The target is a thioesterase from Gammaproteobacteria.

Target sequence: MENLLQDFPVVTEIPVAWGEMDALQHVNNVVYFRYFETARIDYFRHIQLMEDIAITQIGPVLSETQCRYKIPVTFPDTLLVGSRVSDVQADRFSMEYQVVSKKLGKVTTTGSATVVMFDFKNGTKAKLSERILDAIQTLQDLPS

Starting nanobody, numbered sequentially along the chain: EVQLVESGGGLVQAGGSLRLSCVASGITDGLKLMAWYRQPPGNERDWVATIDLEHTYYADSVKGRFTVSRDNAKNTLYLQMNSLEPEDTATYYCWDILDDIWGQGTLVTVSS

Predicted starting complex, target first:
């Protein structure tokens, strides 16, 4: 496997399901956003964000998402979805996704999201905690 | 510039239902990260619900009774309120979280 995901600290393995095919026998375009969500949650688990949410009630909401389709994906296949954080601000950050097909050995899809921190107890935007900022930096600095 | 106008408020008996609408103008990219707040008489605003691009989130006091939704073809945010209780009496506001823009509110009164 080439280093197609060398710049991505978290790589999530996702098997393509038969039921994800559309009438044209390719993964339906909307399904890729679910793949991105799966990768996003996997990233959050690596920085233990889910544990923080359970205590503080401060967690991520999604304000923007994009997907660029380069090569159609077909069943059977297994996807490697790389995720990373960029553009960190006081109350938000961007996520970037890169999808590699094991079958094709190529990048098939890229995507991005803007994640805003929200206080669900008070219903307001919230700042990223120092712990989460440090966890993101540590994870992004790890050798792959 | 974005403007938000709520409607659909009114008087309803306890146990009843109402659907609130929030129509946005000046939106270029559709509704993305939106919330409903309410202000009971003589009290501060309370968060009700938030909708982002993929999920909805609710205050504990309204879970299972209220549903937030969005129709981007109409640039409209909705709040379906079921099983209304007198404590739901409030002015309801929609809020564009990213732009920090609020509507003027619509009054909901729930009688016993």
């Amino acid at each position: 496997m080439e280093n197609l995901l060398q710049d991505f600290p978290v790589v999530t393995e996702i098997p393509v399901a038969w039921g994800e095919m559309d009438a044209l026998q390719h993964v339906n375009n909307v399904v890729y956003f679910r793949y991105f969500e799966t990768a996003r949650i996997d990233y959050f688990r690596h920085i233990q964000l889910m544990e923080d949410i359970a205590i503080t009630q401060i967690g991520p909401v999604l304000s923007e998402t994009q997907c660029r389709y380069k090569i159609p994906v077909t069943f059977p296949d297994t996807l490697l979805v790389g995720s990373r954080v960029s553009d960190v601000q006081a109350d938000r950050f961007s996520m970037e996704y890169q999808v590699v097909s094991k079958k094709l050995g190529k990048v098939t899809t890229t995507g991005s999201a803007t994640v805003v921190m929200f206080d669900f107890k008070n219903g307001t935007k919230a700042k990223l905690s120092e712990r989460i900022l440090d966890a993101i930096q540590t994870l992004q600095d790890l050798p792959s | 510039e974005v403007q938000l106008v709520e409607s659909g408020g009114g008087l309803v008996q306890a146990g009843g239902s109402l659907r609130l609408s929030c129509v946005a103008s000046g939106i270029t990219d559709g509704l993305k990260l939106m919330a409903w707040y309410r202000q009971p008489p003589g009290n501060e605003r309370d968060w009700v619900a938030t909708i982002d691009l993929e999920h909805t989130y609710y205050a504990d006091s309204v879970k299972g009774r209220f549903t937030v939704s969005r129709d981007n073809a109409k640039n409209t945010l909705y709040l379906q309120m079921n099983s209304l209780e007198p404590e739901d009496t409030a002015t309801y506001y929609c809020w564009d979280i990213l732009d920090d823009i609020w509507g003027q509110g619509t009054l909901v009164t729930v009688s016993s």

Every structure and outcome here is a model's prediction about the interface, and none is a laboratory measurement.

## Variant 1: T50N and I97V

Going by the prediction, my guess is that T50N with I97V weakens binding relative to the parent, meaning the best design so far. In the binder's CDR2, Asn50 touches target Phe118, as threonine did. In CDR3, the shorter Val97 keeps its backbone hydrogen bond to target Lys125 but lets go of Phe118, which binder Trp95 now reaches. A polar amide may suit that aromatic ring poorly, but we cannot separate the substitutions. We keep the starting design.

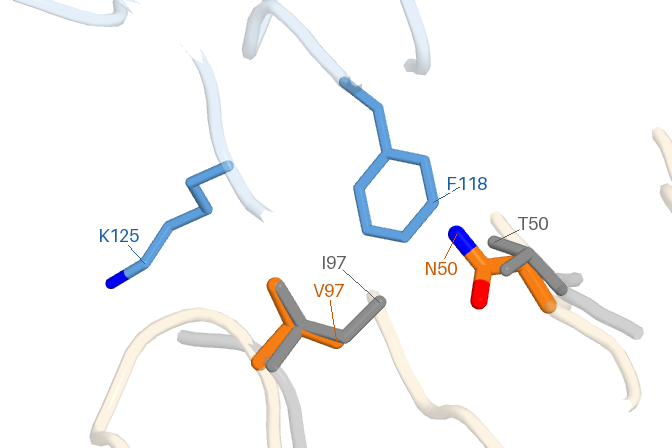
T50N and I97V near target Phe118 and Lys125, with old side chains gray, new ones orange and target residues blue. In every panel, a dashed line is a polar contact in that particular model; some don't hold up in repeat predictions, and the text doesn't count them.

## Variant 2: L33F and H55G

L33F in the binder's CDR1, with H55G in CDR2, is predicted to weaken binding sharply. In the parent, Leu33 rests against target Val61, Ser63 and Val116, while His55 hydrogen-bonds to target Glu37. The variant cannot be placed reliably on the target. Phenylalanine adds bulk and glycine removes a hydrogen-bonding side chain, so either could be responsible. Neither is kept.

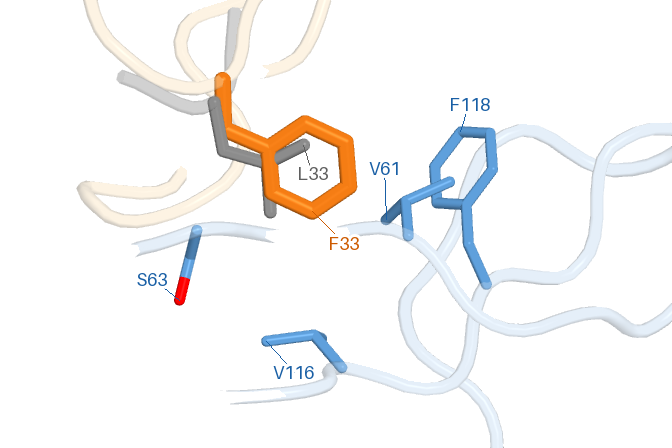
L33F beside target Val61, Ser63, Val116 and Phe118.

## Variant 3: L33V

In the model, the L33V variant looks like a worse binder than the parent. Valine still touches target Val61 and Ser63 but falls short of Val116. Elsewhere, binder Tyr37 loses its hydrogen bond to the backbone of target Asn122, and binder Leu53 leaves target Thr65. Staying hydrophobic is apparently not enough, so Leu33 remains.

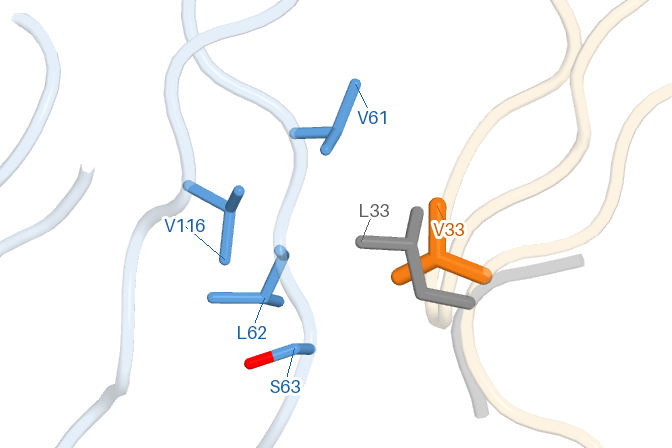
L33V with target Val61, Leu62, Ser63 and Val116.

## Variant 4: D52E

All told, the D52E variant is expected to bind more weakly. Like aspartate, this CDR2 glutamate lies against target Val61 and Leu62 and hydrogen-bonds to the Leu62 backbone. What disappears is the backbone hydrogen bond between binder Ile97 and target Lys125. Perhaps accommodating the extra methylene shifts the binder slightly. We keep Asp52.

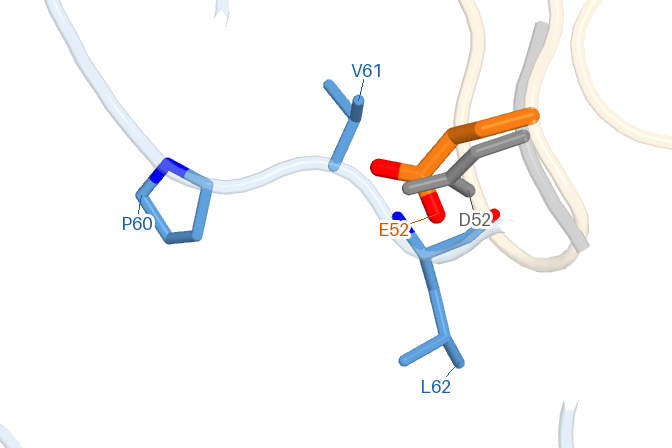
D52E next to target Pro60, Val61 and Leu62.

## Variant 5: L33K and W95F

With L33K and W95F, we likely have a far poorer binder, according to the prediction. No dependable binding arrangement emerges. Lysine would bring a charge to the patch around target Val61 and Val116, and phenylalanine shrinks the CDR3 ring that meets target Thr124 in the parent. We cannot apportion the blame, and both are dropped.

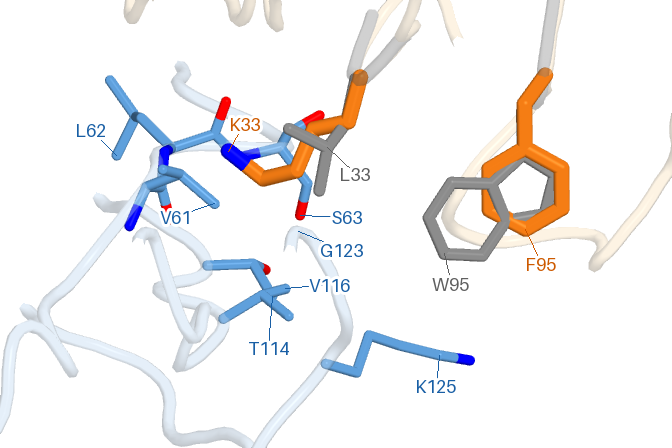
L33K and W95F laid onto the parent's pose, with target residues including Val61, Val116, Gly123 and Lys125.

## Variant 6: L33F

Let's talk about L33F on its own. It badly hurts predicted binding, and again the model finds no trustworthy pose. So this substitution is enough to produce the loss in variant 2, which leaves H55G unjudged. A rigid ring probably does not fit where leucine meets target Val61, Ser63 and Val116. The parent stands.

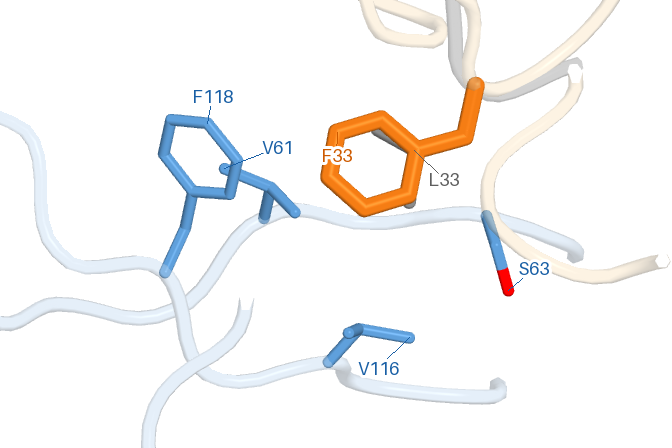
L33F alongside target Val61, Ser63, Val116 and Phe118.

## Variant 7: L33P and L53T

My reading of the prediction is that L33P with L53T greatly weakens binding. Pro33 misses target Val116. In CDR2, Leu53 lay along the target strand from Leu62 to Thr65, with a backbone-to-backbone hydrogen bond to Leu62. Thr53 loses that bond and touches only Ser63 and Thr65. Binder Lys32 also loses its salt bridge to target Glu64.

Binder Tyr37 and Trp95 gain contacts with target Thr124 and Lys125, respectively, but these seem not to compensate for the looser hold on the strand. We discard the pair.

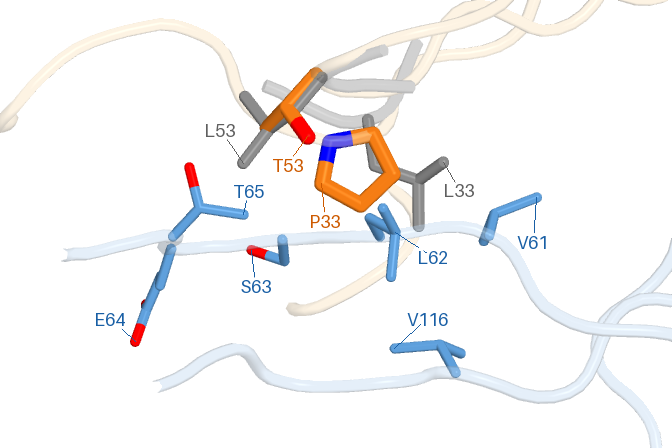
L33P and L53T along target Val61 to Thr65, with Val116.

## Variant 8: L53M

L53M, in the binder's CDR2, is computed to strengthen binding. Methionine keeps the backbone hydrogen bond to target Leu62 and covers the same stretch, Leu62 through Thr65, so the contacts do not explain the gain. A flexible, unbranched side chain may simply settle more closely along the strand. This becomes our new parent.

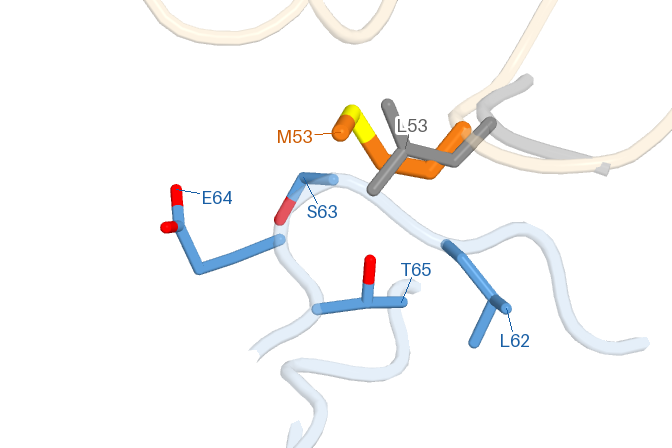
L53M against target Leu62, Ser63, Glu64 and Thr65.

## Variant 9: D52F

The D52F variant looks like a much worse binder in the prediction, with no convincing placement on the target. Asp52 sits against target Val61 and hydrogen-bonds to the backbone of Leu62. Phenylalanine is bulkier, and its side chain cannot make such a bond. Taken with D52E, this suggests that the site wants something both short and polar. Aspartate stays.

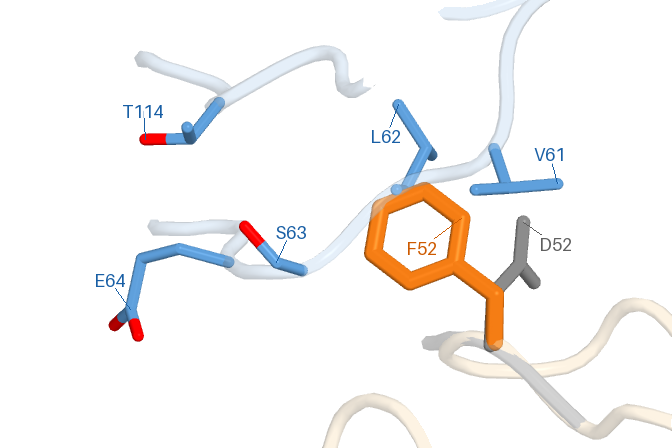
D52F laid onto the parent's pose, near target Val61, Leu62, Ser63, Glu64 and Thr114.

## Variant 10: T50S

On balance, the T50S variant is predicted to bind far more weakly. Threonine leans on target Phe118, whereas serine only grazes it. The difference is just a methyl group, which suggests that nonpolar contact with this ring matters a good deal. We keep the parent.

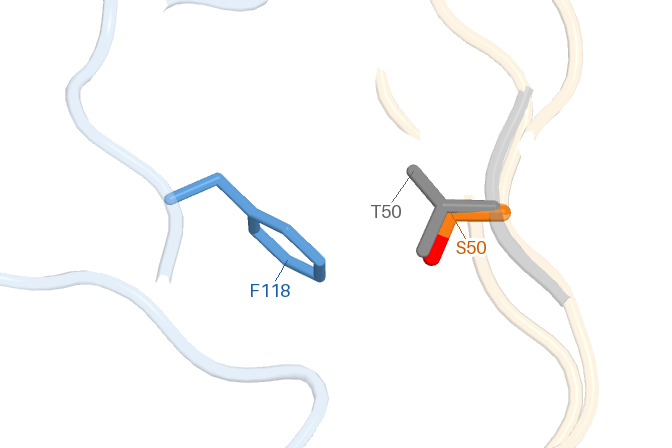
T50S facing target Phe118.

## Variant 11: L33V

L33V, now alongside Met53, likely gives a much poorer binder in the model. Valine again fails to reach target Val116, and binder Tyr37 again loses its hydrogen bond to target Asn122. Binder Met53 comes away from target Thr65, and binder Lys32 from target Ser63. Seeing similar losses in both backgrounds suggests that leucine helps seat its neighbors. It stays.

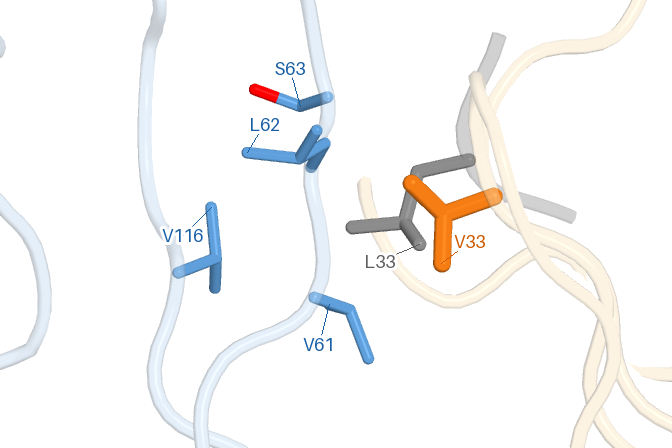
L33V among target Val61, Leu62, Ser63 and Val116.

## Variant 12: I97V and L98P

Let's turn to I97V with L98P, both in CDR3. Together they help predicted binding. In this parent, Ile97 simply touches target Lys125, and Val97 adds a backbone hydrogen bond to it. Pro98 trades leucine's contact with target Ser63 for a backbone hydrogen bond to target Arg92. Binder Asp100 gains a salt bridge to Lys125, while binder Lys32 leaves Ser63.

Proline may hold the loop in a shape that presents its backbone to these basic residues, but neither substitution is tested alone. Both go into the new parent.

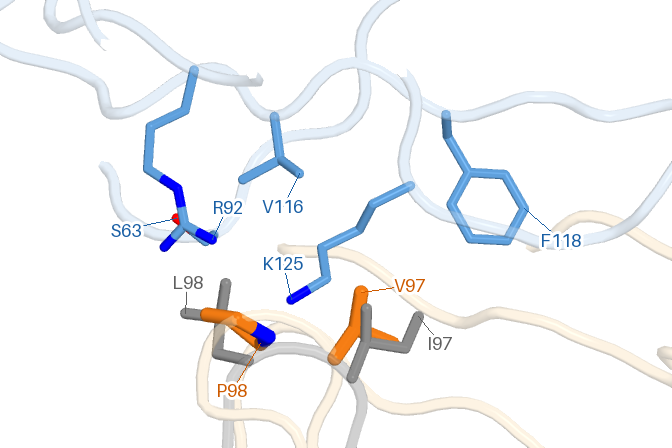
I97V and L98P with target Ser63, Arg92, Val116, Phe118 and Lys125.

## Variant 13: T28D

My guess, from the model, is that T28D leaves binding about unchanged. Neither threonine nor aspartate at this CDR1 position makes lasting contact with the target. Binder Asp29 does move close to the like charge of target Glu64, without evident cost. We stay with Thr28.

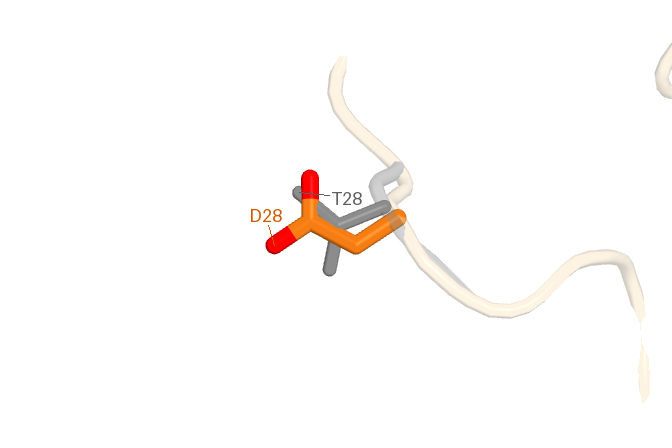
T28D, with no target residue close enough to be drawn.

## Variant 14: T50L

In the binder's CDR2, T50L strengthens modelled binding. Threonine touches only target Phe118, while leucine reaches Val61 as well. In the framework, binder Trp47 gives up Phe118 and gains a hydrogen bond to the backbone of target Phe120, and binder Tyr37 loses its bond to target Asn122.

Serine, threonine and leucine now form a series in which more nonpolar surface seems to suit this patch better, and the asparagine variant is consistent with that. Leu50 is carried forward.

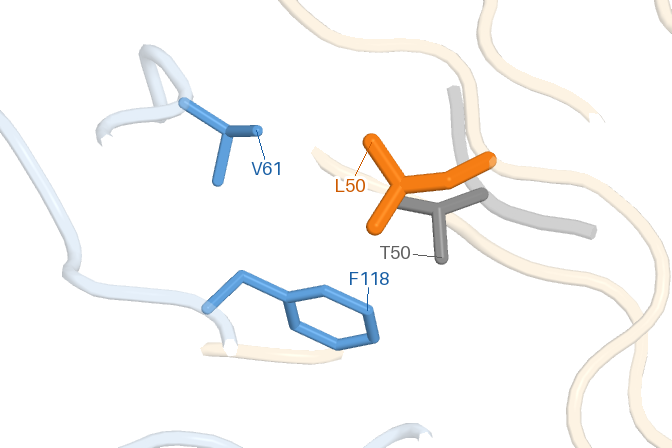
T50L beside target Val61 and Phe118.

## Variant 15: K32Y

The K32Y variant looks, by prediction, like a far worse binder than the parent. In CDR1, Lys32 lies against target Glu64 and forms a salt bridge with it. Tyrosine is uncharged and merely brushes target Leu62 and Ser63. Binder Leu33 gains contact with Leu62, but that apparently cannot replace the charge pair. We keep lysine.

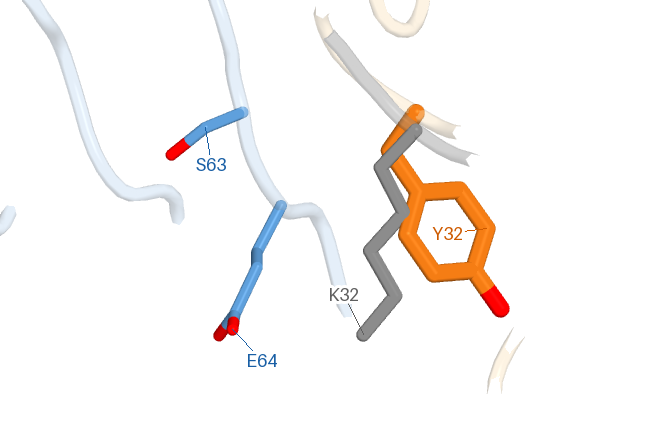
K32Y near target Ser63 and Glu64.

## Variant 16: M53Y and P98Y

All told, the variant with M53Y and P98Y is computed to bind much more weakly. Tyr53 keeps the backbone bond to target Leu62 but loses Ser63 and Glu64. Tyr98 spreads onto target Arg92, Thr114 and Val116, yet loses the backbone hydrogen bond to Lys125 that proline makes in this parent.

The salt bridge from binder Asp100 to Lys125 also goes, and binder Lys32 shifts toward Ser63. Either ring could be at fault, and the added contact surface does not rescue the design. Neither is kept.

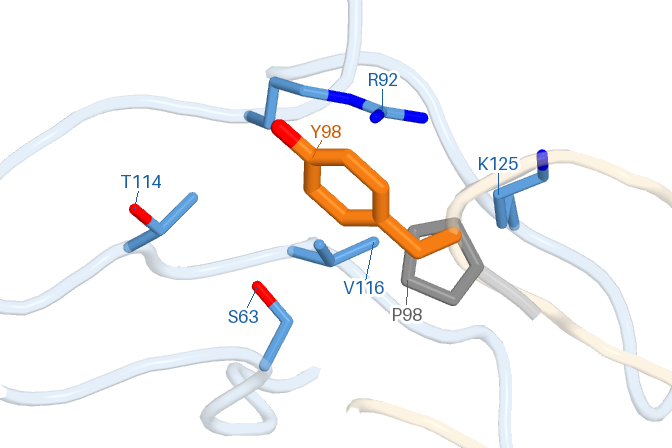
P98Y with target Ser63, Arg92, Thr114, Val116 and Lys125.

## Variant 17: L33I and D100E

L33I with D100E likely makes a far poorer binder, the model says. Locally, little seems lost: Ile33 keeps leucine's contacts and adds target Leu62, and Glu100 in CDR3 still pairs with target Lys125. But the hydrogen bonds from binder Trp47 to target Phe120 and from binder Val97 to Lys125 disappear, and Trp47 replaces binder Trp95 on target Phe118. Altered branching or extra length may nudge the binder out of position, though we cannot tell which. The parent remains.

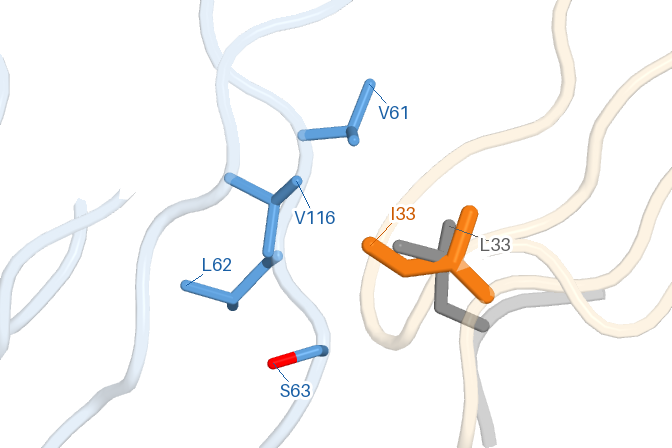
L33I against target Val61, Leu62, Ser63 and Val116.

## Variant 18: M53W

Let's consider M53W. It hurts predicted binding. Tryptophan preserves the backbone hydrogen bond to target Leu62 and still touches Thr65, but like tyrosine it loses Ser63 and Glu64. A broad, stiff ring seems less able than methionine to follow the strand, so Met53 stays.

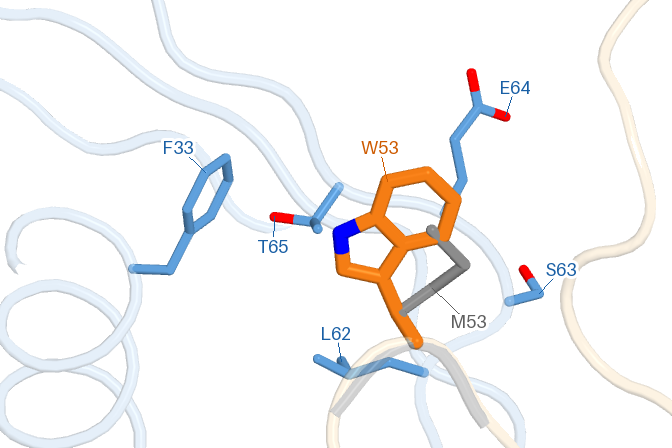
M53W near target Phe33, Leu62, Ser63, Glu64 and Thr65.

## What this target wants

The best design carries T50L, L53M, I97V and L98P. It is predicted to bind far better than the start, and its interface is modelled with confidence.

Final sequence: EVQLVESGGGLVQAGGSLRLSCVASGITDGLKLMAWYRQPPGNERDWVALIDMEHTYYADSVKGRFTVSRDNAKNTLYLQMNSLEPEDTATYYCWDVPDDIWGQGTLVTVSS

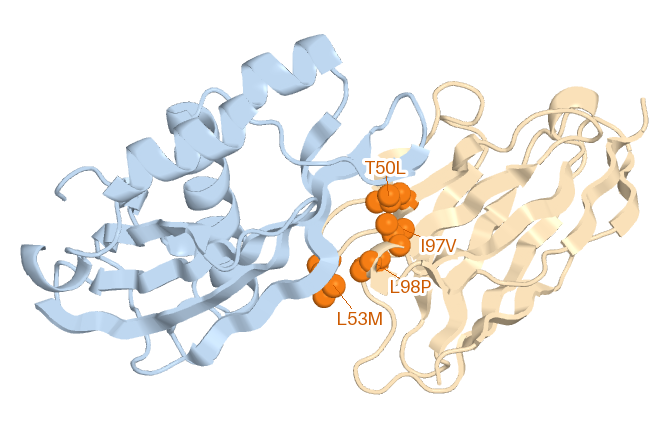
The final complex, with the target pale blue, the binder pale orange and side chains that differ from the start as orange spheres.

The predictions favor well-fitted, nonaromatic hydrophobic side chains on the target's strands: binder Leu33 against Val61, Ser63 and Val116, Leu50 across Val61 and Phe118, and Met53 along Leu62 to Thr65. They favor a short Asp52 that hydrogen-bonds to the target's Leu62 backbone, and a positive Lys32 opposite target Glu64.

In CDR3, they favor Val97 and Pro98 as a pair, with backbone hydrogen bonds to target Lys125 and Arg92, and Asp100 forming a salt bridge to Lys125. Binder Tyr37, Trp47 and Tyr57 cover the target's Phe120 to Gly123 region, and Glu54 pairs with target Arg40, although none of these is varied.

The predictions argue against aromatic rings at binder positions 32, 33, 52 and 53, against shortening the side chain at 33 or 50, and against lengthening it at 52. Above all, they favor substitutions that fit their own patch while preserving the backbone hydrogen bonds to target Leu62 and Lys125.